Scientist: The target is a YolD-like family protein from a Clostridiaceae bacterium: MKLERLITKGVQQNIPIEIQILLWNMQNKLRKQQKEINYLQVYRLEAIQKHLQLIEHTAEQPFYQMSYYCVVENAVTEKVYIIETDYHTKLVETMLLASEY

The starting antibody Fv is: VH: QVQLQESGPGLVKPSETLSLTCTVSGYSISSRYFWGWIRQPPGKGLEWIGSIFYGEDTLYNPSLKTRVTISVDTSKNQFSLKLSSVTAADTAVYYCARIPFISPEGAFMVKVAFEIWGQGTMVTVSS VL: QSALTQPPSASGSPGQSVTISCTGTSSDIRIVNLFSWYQQHPGKAPKLMIYEVTKRASGVPDRFSGSKSGNTASLTVSGLQAEDEADYYCSSLTRSFNYVFGGGTKLTVL

The two are predicted to dock like this:
């Protein structure tokens, strides 16, 4: 099954590319740790300081919770989703702002 | 191999400023690492004082924040601690330490643990 | 008055296992994957043993292991040896990236 990954315009405009890469890496870590994952993955981004980013990754069923502090060029405060859609021939993960859902 | 060495006066008078320097060898202290100060009063536990990262960003223990300044001198590969208005309660062994990054690609994720420590230096505040 | 609570002492006989607990007492300490453990022998700097709850630092023997349940992290030392006699400190972070250390546990090997 082919995996495709997309971002929305809101993510492109509001989430620095460095942080987008971190979120995809966290999503990859989740898939290595769990055989089945929730279609909705929640990433809470909190700027602790200009260059210090907190990222809290959560999901409900199955439960997942992981947090990281990261040194970044520009920290942001946003709520971001990665949503899985299964098209049978491919699996699509879309990164979007919670406000775009 | 990265090494850290504390230096500074071992005796400081009350109300004066405690000033320590940590010299880093085997690695540049420029961006994307955390450099911290931790202290331990005789016979007591560890207390984080503060950290500096990204050249100039600081995080301080709230209980000490009004008296603490941490700074970096990249030309000397050193970072420093100043603690003002000292009292006998500031008598402790002072350690400098580093938090290394986990990722080999310039390490965007903080390990959040002090893996590399100096040997410590005793500072006595004499009343 | 630490936000992380450890028993003040623990003991075990050579070859046995001892577990030291560390409990977060504040909601700010509940970043559950960021507990660490340090060993300190008298007159020496602390040495990192465990980070991110379960990961051993470089050069740390397999007989040191970490785990957690809820807000309680645990350090287990199996196959106790005389050199394991030391003070052990847990640490974690507040949400604002302020480090907190537990009060320490003196481990005695009987």
């Amino acid at each position: 099954m082919k995996l495709e990954r997309l971002i929305t315009k809101g993510v492109q405009q509001n989430i620095p590319i460095e942080i987008q890469i971190l979120l995809w890496n966290m999503q990859n870590k989740l898939r290595k740790q769990q055989k089945e994952i929730n279609y909705l993955q929640v990433y809470r981004l909190e700027a602790i300081q200009k260059h210090l980013q907190l990222i809290e990754h959560t999901a409900e069923q199955p439960f997942y919770q992981m947090s990281y502090y990261c040194v970044v060029e520009n920290a942001v405060t946003e709520k971001v989703y990665i949503i899985e859609t299964d098209y049978h021939t491919k699996l699509v993960e879309t990164m979007l702002l919670a406000s775009e859902y | 191999q990265v090494q850290l060495q504390e230096s500074g006066p071992g005796l400081v008078k009350p109300s004066e400023t405690l000033s320590l320097t940590c010299t880093v060898s085997g690695y540049s202290i420029s961006s994307r690492y955390f450099w911290g100060w931790i202290r331990q009063p005789p016979g007591k536990g560890l207390e984080w004082i503060g950290s500096i990262f990204y050249g100039e960003d600081t995080l301080y223990n709230p209980s000490l924040k009004t008296r603490v300044t941490i700074s970096v001198d990249t030309s000397k590969n050193q970072f420093s601690l100043k603690l003002s208005s000292v009292t006998a309660a500031d008598t402790a062994v002072y350690y400098c330490a580093r938090i290394p990054f986990i990722s080999p690609e310039g390490a965007f994720m903080v390990k959040v643990a002090f893996e590399i420590w100096g040997q410590g230096t005793m500072v006595t505040v004499s009343s | 008055q630490s936000a992380l609570t450890q028993p003040p002492s623990a003991s075990g006989s050579p070859g046995q296992s001892v577990t030291i607990s560390c409990t977060g007492t504040s909601s700010d300490i509940r970043i559950v994957n960021l507990f660490s453990w340090y060993q300190q022998h008298p007159g020496k700097a602390p040495k990192l043993m465990i980070y991110e709850v379960t990961k051993r630092a470089s050069g740390v023997p397999d007989r040191f292991s970490g785990s957690k349940s809820g807000n309680t992290a645990s350090l287990t030392v199996s196959g106790l040896q005389a050199e394991d006699e030391a003070d052990y400190y847990c640490s974690s972070l507040t949400r604002s990236f302020n480090y907190v250390f537990g009060g320490g546990t003196k481990l005695t090997v009987l």

Where do they meet?

Colleague: CDR-H3 pairs backbones with the target's strand at Y69 and V71 and reaches helix residues L22 and M26. Light-chain residues surround Y69, while CDR-H2 covers H51. H: and L: mark the antibody chains, each numbered sequentially; unprefixed residues are the target's. All structures and outcomes here are model predictions, plausible but unmeasured.

Scientist: Is the mutant with L:N33→H and L:F97→E a stronger binder?

Colleague: No, it's predicted to be far weaker. In the parent, our best design so far, L:N33 hydrogen-bonds to the S67 backbone and L:F97 packs against L52 and Y69. Putting a charge against that hydrophobic patch could be costly, but the mutant's pose is too uncertain to assign blame.

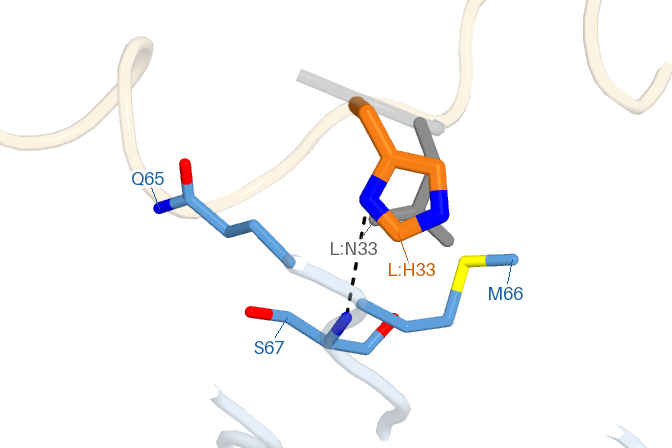
L:N33→H near Q65, M66 and S67, with the old side chain gray, the new one orange and target residues blue. These views use one predicted model apiece and draw its polar contacts as dashes; the description keeps to bonds found in a majority of the models.

Scientist: Do H:G55→R, L:R30→F and L:L93→V improve binding?

Colleague: Yes, a predicted improvement, so this becomes the parent. Where glycine made no steady contact, H:R55 in CDR-H2 lies against H51 and forms a salt bridge with E73. L:V93 keeps leucine's contact with Y69, and L:30 stays off the target. The arginine is the likeliest contributor, though it isn't tested alone.

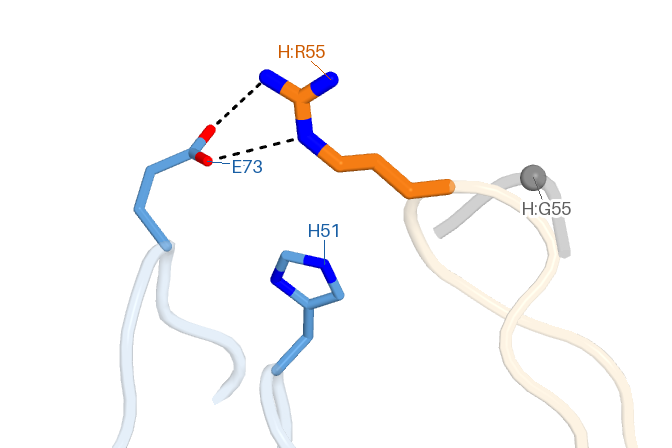
H:G55→R beside H51 and E73.

Scientist: Would you expect H:G106→L with H:F108→Y to help engage the target?

Colleague: No, predicted engagement seems unaffected. Leucine gives CDR-H3 a contact with N25, to no evident benefit. Tyrosine preserves phenylalanine's backbone hydrogen bond to V71, which needs no particular side chain. The parent stays.

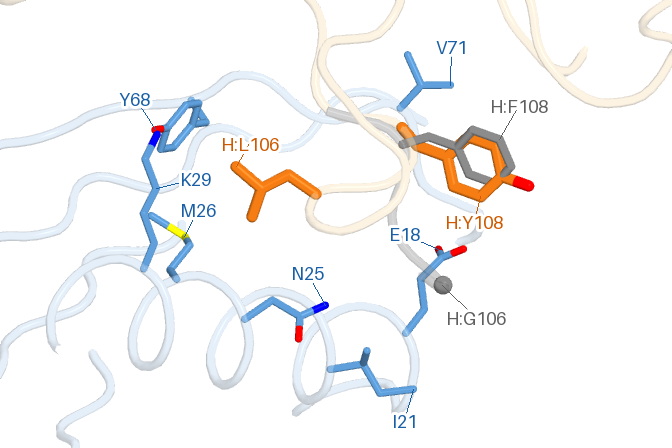
H:G106→L and H:F108→Y amid E18, I21, N25, M26, K29, Y68 and V71.

Scientist: Do H:F101→W and L:R95→G make a stronger binder?

Colleague: No, it's modelled to bind about as well. Tryptophan rests on V71 as phenylalanine does. Glycine in CDR-L3 gives up the salt bridges to E46 and E56 but keeps the backbone bond to Y69. Those bridges may be worth little, unless tryptophan compensates.

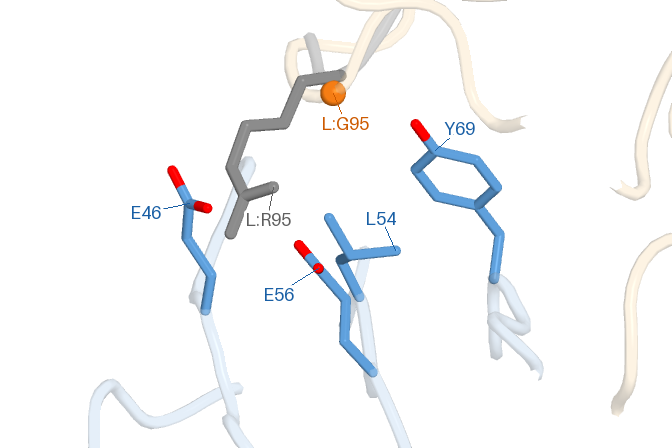
L:R95→G near E46, L54, E56 and Y69.

Scientist: Are H:E105→Y, L:V32→I and L:R95→S an improvement?

Colleague: No, a large predicted regression. H:105 goes from grazing N25 to packing against K29. L:32 shifts its faint contact from Q65 to S67 and Y69, and neighboring L:I31 loses Y69. Serine drops the salt bridges, but so does glycine, so I suspect the bulkier substitutions, without being able to separate them.

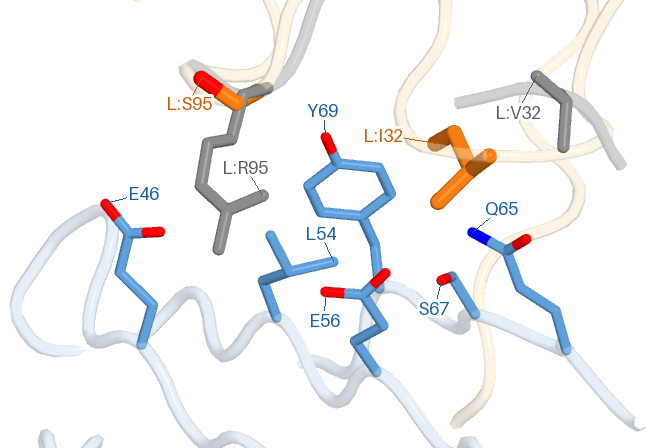
L:R95→S and L:V32→I with E46, L54, E56, Q65, S67 and Y69.

Scientist: Should H:F34→V with L:N33→D help engagement?

Colleague: No, the model says it should hinder it. Valine in CDR-H1 hardly reaches V71, which phenylalanine covers. Aspartate in CDR-L1 loses the packing on M66 and the bond to S67's backbone, perhaps because it lacks asparagine's hydrogen-bond donor. Either loss could matter.

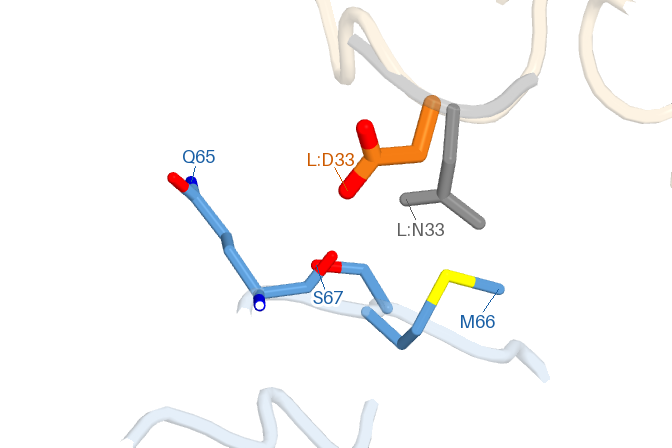
L:N33→D beside Q65, M66 and S67.

Scientist: Is the H:L59→Y, L:V32→A mutant stronger?

Colleague: No, predicted binding is about equal. Tyrosine keeps Q49 and adds L52, but H:F53 leaves L52 and H:Y54 loses its hydrogen bond to E73, so gains and losses may cancel. Alanine surrenders only a glancing contact with Q65.

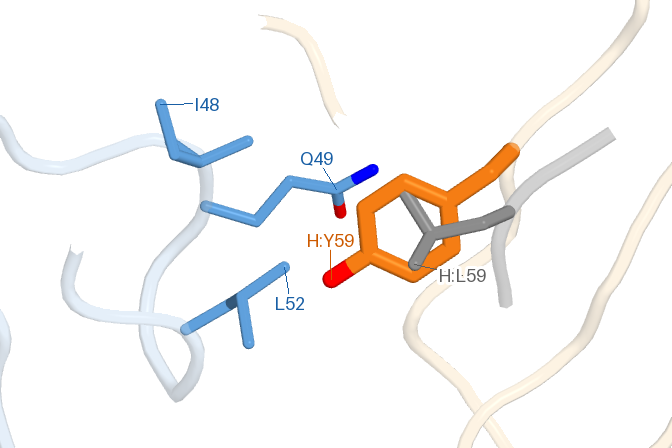
H:L59→Y near I48, Q49 and L52.

Scientist: Do L:L34→S and L:F97→L improve binding?

Colleague: No; it's computed to be neither better nor worse. Serine lets go of Y69, as does L:V93, while leucine retains phenylalanine's contacts with L52 and Y69. Apparently L:97 can be hydrophobic without being aromatic.

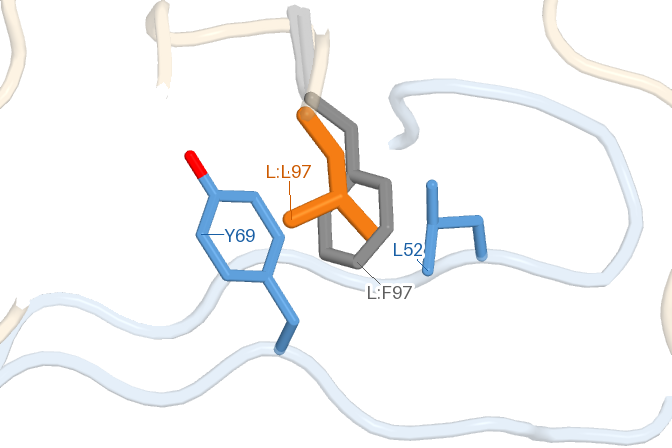
L:F97→L against L52 and Y69.

Scientist: Would you expect H:D57→E with L:Y99→F to help?

Colleague: Yes, it's predicted to help, and both carry forward. Aspartate only brushes Q49, K50 and H51. Glutamate, one carbon longer, hydrogen-bonds to Q49 and the H51 backbone, and packs against H51. L:99 has no steady contact either way, so extra reach in CDR-H2 is the likelier explanation.

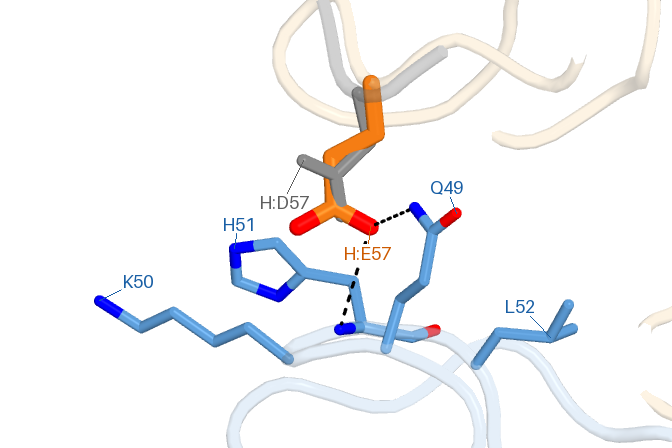
H:D57→E beside Q49, K50, H51 and L52.

Scientist: Is the H:F101→Q mutant a stronger binder?

Colleague: No, it should bind about as well, by the prediction. Glutamine scarcely meets V71, where phenylalanine packs, suggesting that this CDR-H3 contact is dispensable.

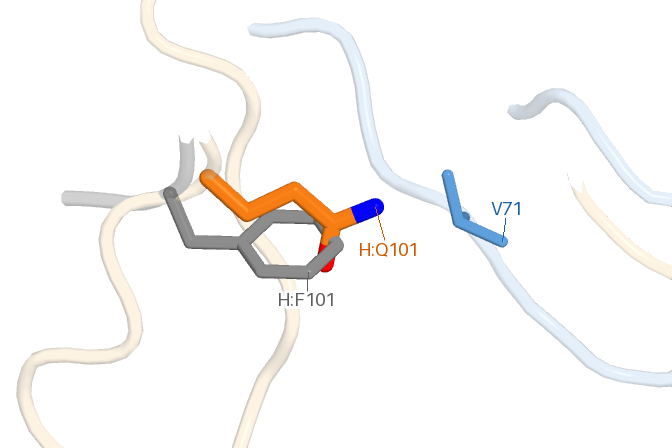
H:F101→Q near V71.

Scientist: Does H:P104→V represent an improvement?

Colleague: Yes, a modelled improvement, and the new parent. Proline has no steady contact, whereas valine packs on helix residue N25. H:E105 also settles against I21 and H:V112 against Y69, though H:R32's salt bridge to E18 and packing at C70 and V71 by H:M109 and H:F101 go. Removing proline's backbone constraint may let CDR-H3 fit the helix better.

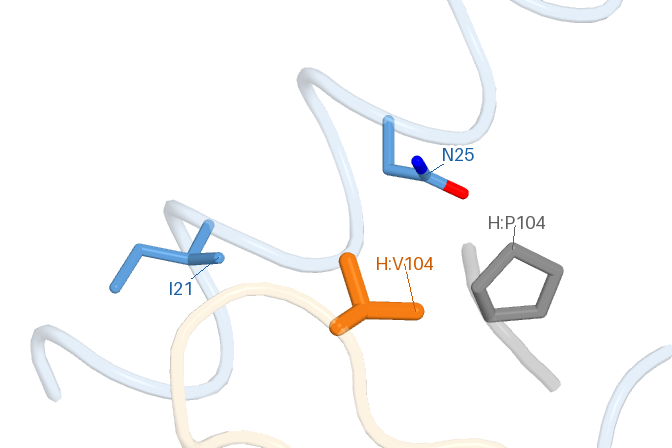
H:P104→V near I21 and N25, with the old binder laid onto the new pose.

Scientist: Should L:S96→T help engagement?

Colleague: No, it seems unaffected in the model. Both residues merely skim I48 and Y69 from CDR-L3, so the added methyl finds little to do.

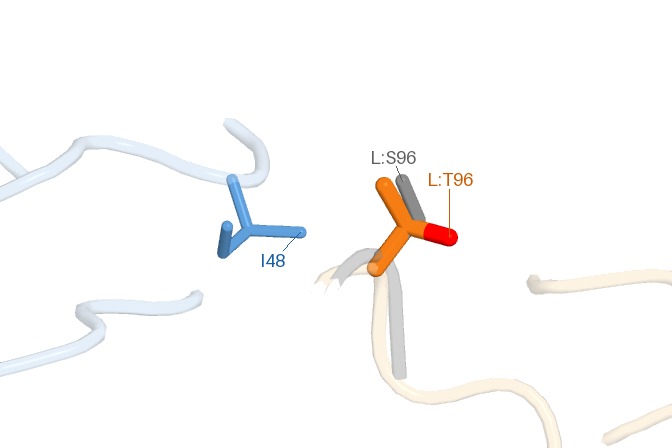
L:S96→T near I48.

Scientist: Does H:E105→D make a stronger binder?

Colleague: No, predicted binding holds level. Aspartate keeps the charge but largely withdraws from I21, so glutamate's packing there probably contributes little.

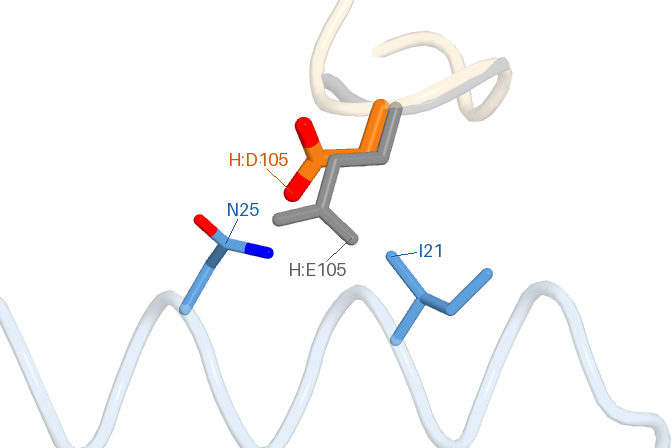
H:E105→D beside I21 and N25.

Scientist: Are H:Y54→N and L:R95→K an improvement?

Colleague: No, a predicted regression. Tyrosine spans H51, V71 and E73, hydrogen-bonding to E73; asparagine offers only a hydrogen bond to H51. Nearby, H:R32 loses its salt bridge with E73. Lysine keeps arginine's bridge to E56 but not E46. Since even glycine appears tolerated at L:95, losing the tyrosine is the likelier cause.

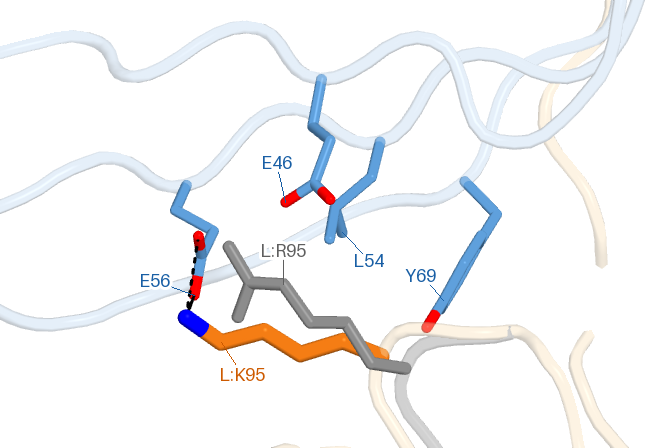
L:R95→K with E46, L54, E56 and Y69.

Scientist: Would you expect H:V110→R to help?

Colleague: No, it's predicted to hinder engagement severely. Valine packs on Y69 and C70 and pairs backbones with Y69. Arginine holds none of this, and CDR-H3 also loses contacts with I21, L22 and N25. A long, charged side chain probably cannot fit here and displaces the loop.

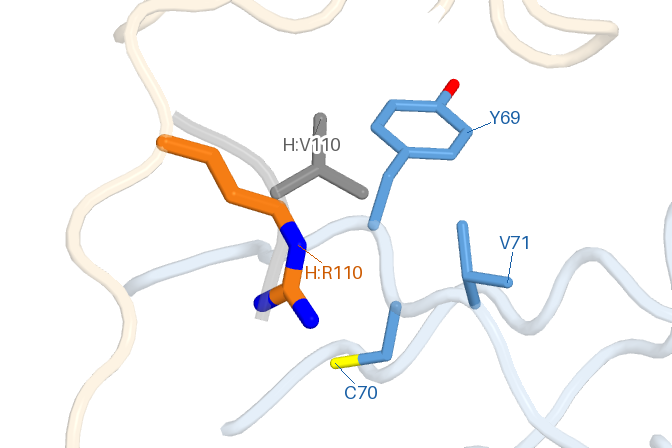
H:V110→R beside Y69, C70 and V71.

Scientist: Which design comes out best?

Colleague: The one carrying H:G55→R, H:D57→E, H:P104→V, L:R30→F, L:L93→V and L:Y99→F. It's predicted to bind far better than the start, with a confidently modelled interface: VH: QVQLQESGPGLVKPSETLSLTCTVSGYSISSRYFWGWIRQPPGKGLEWIGSIFYREETLYNPSLKTRVTISVDTSKNQFSLKLSSVTAADTAVYYCARIPFISVEGAFMVKVAFEIWGQGTMVTVSS VL: QSALTQPPSASGSPGQSVTISCTGTSSDIFIVNLFSWYQQHPGKAPKLMIYEVTKRASGVPDRFSGSKSGNTASLTVSGLQAEDEADYYCSSVTRSFNFVFGGGTKLTVL

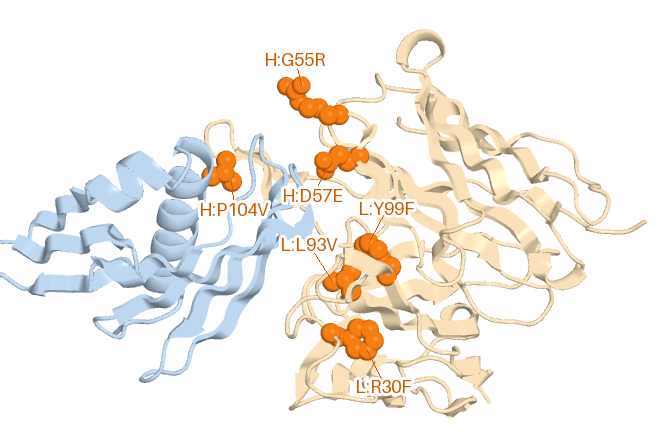
The final complex, target pale blue and binder pale orange, with side chains that differ from the start as orange spheres.

Scientist: So what does this target want?

Colleague: The predictions favor backbone pairing with Y69 and V71, with a compact hydrophobic residue at H:110 and valine over proline at H:104, facing the helix. In CDR-H2, they favor tyrosine at H:54, arginine at H:55 for E73, and glutamate at H:57 to reach Q49 and H51. They also support keeping H:F34 on V71, L:N33 at the S67 backbone and a hydrophobe at L:97. Apart from H:104 and H:110, these preferences are inferred from combined substitutions.

H:101 and L:96 look tolerant, and extra contacts alone don't guarantee a gain. Above all, avoid arginine at H:110, and be wary of charge at L:97, shrinking H:34 or H:54, replacing L:N33, or adding bulk at H:105 and L:32.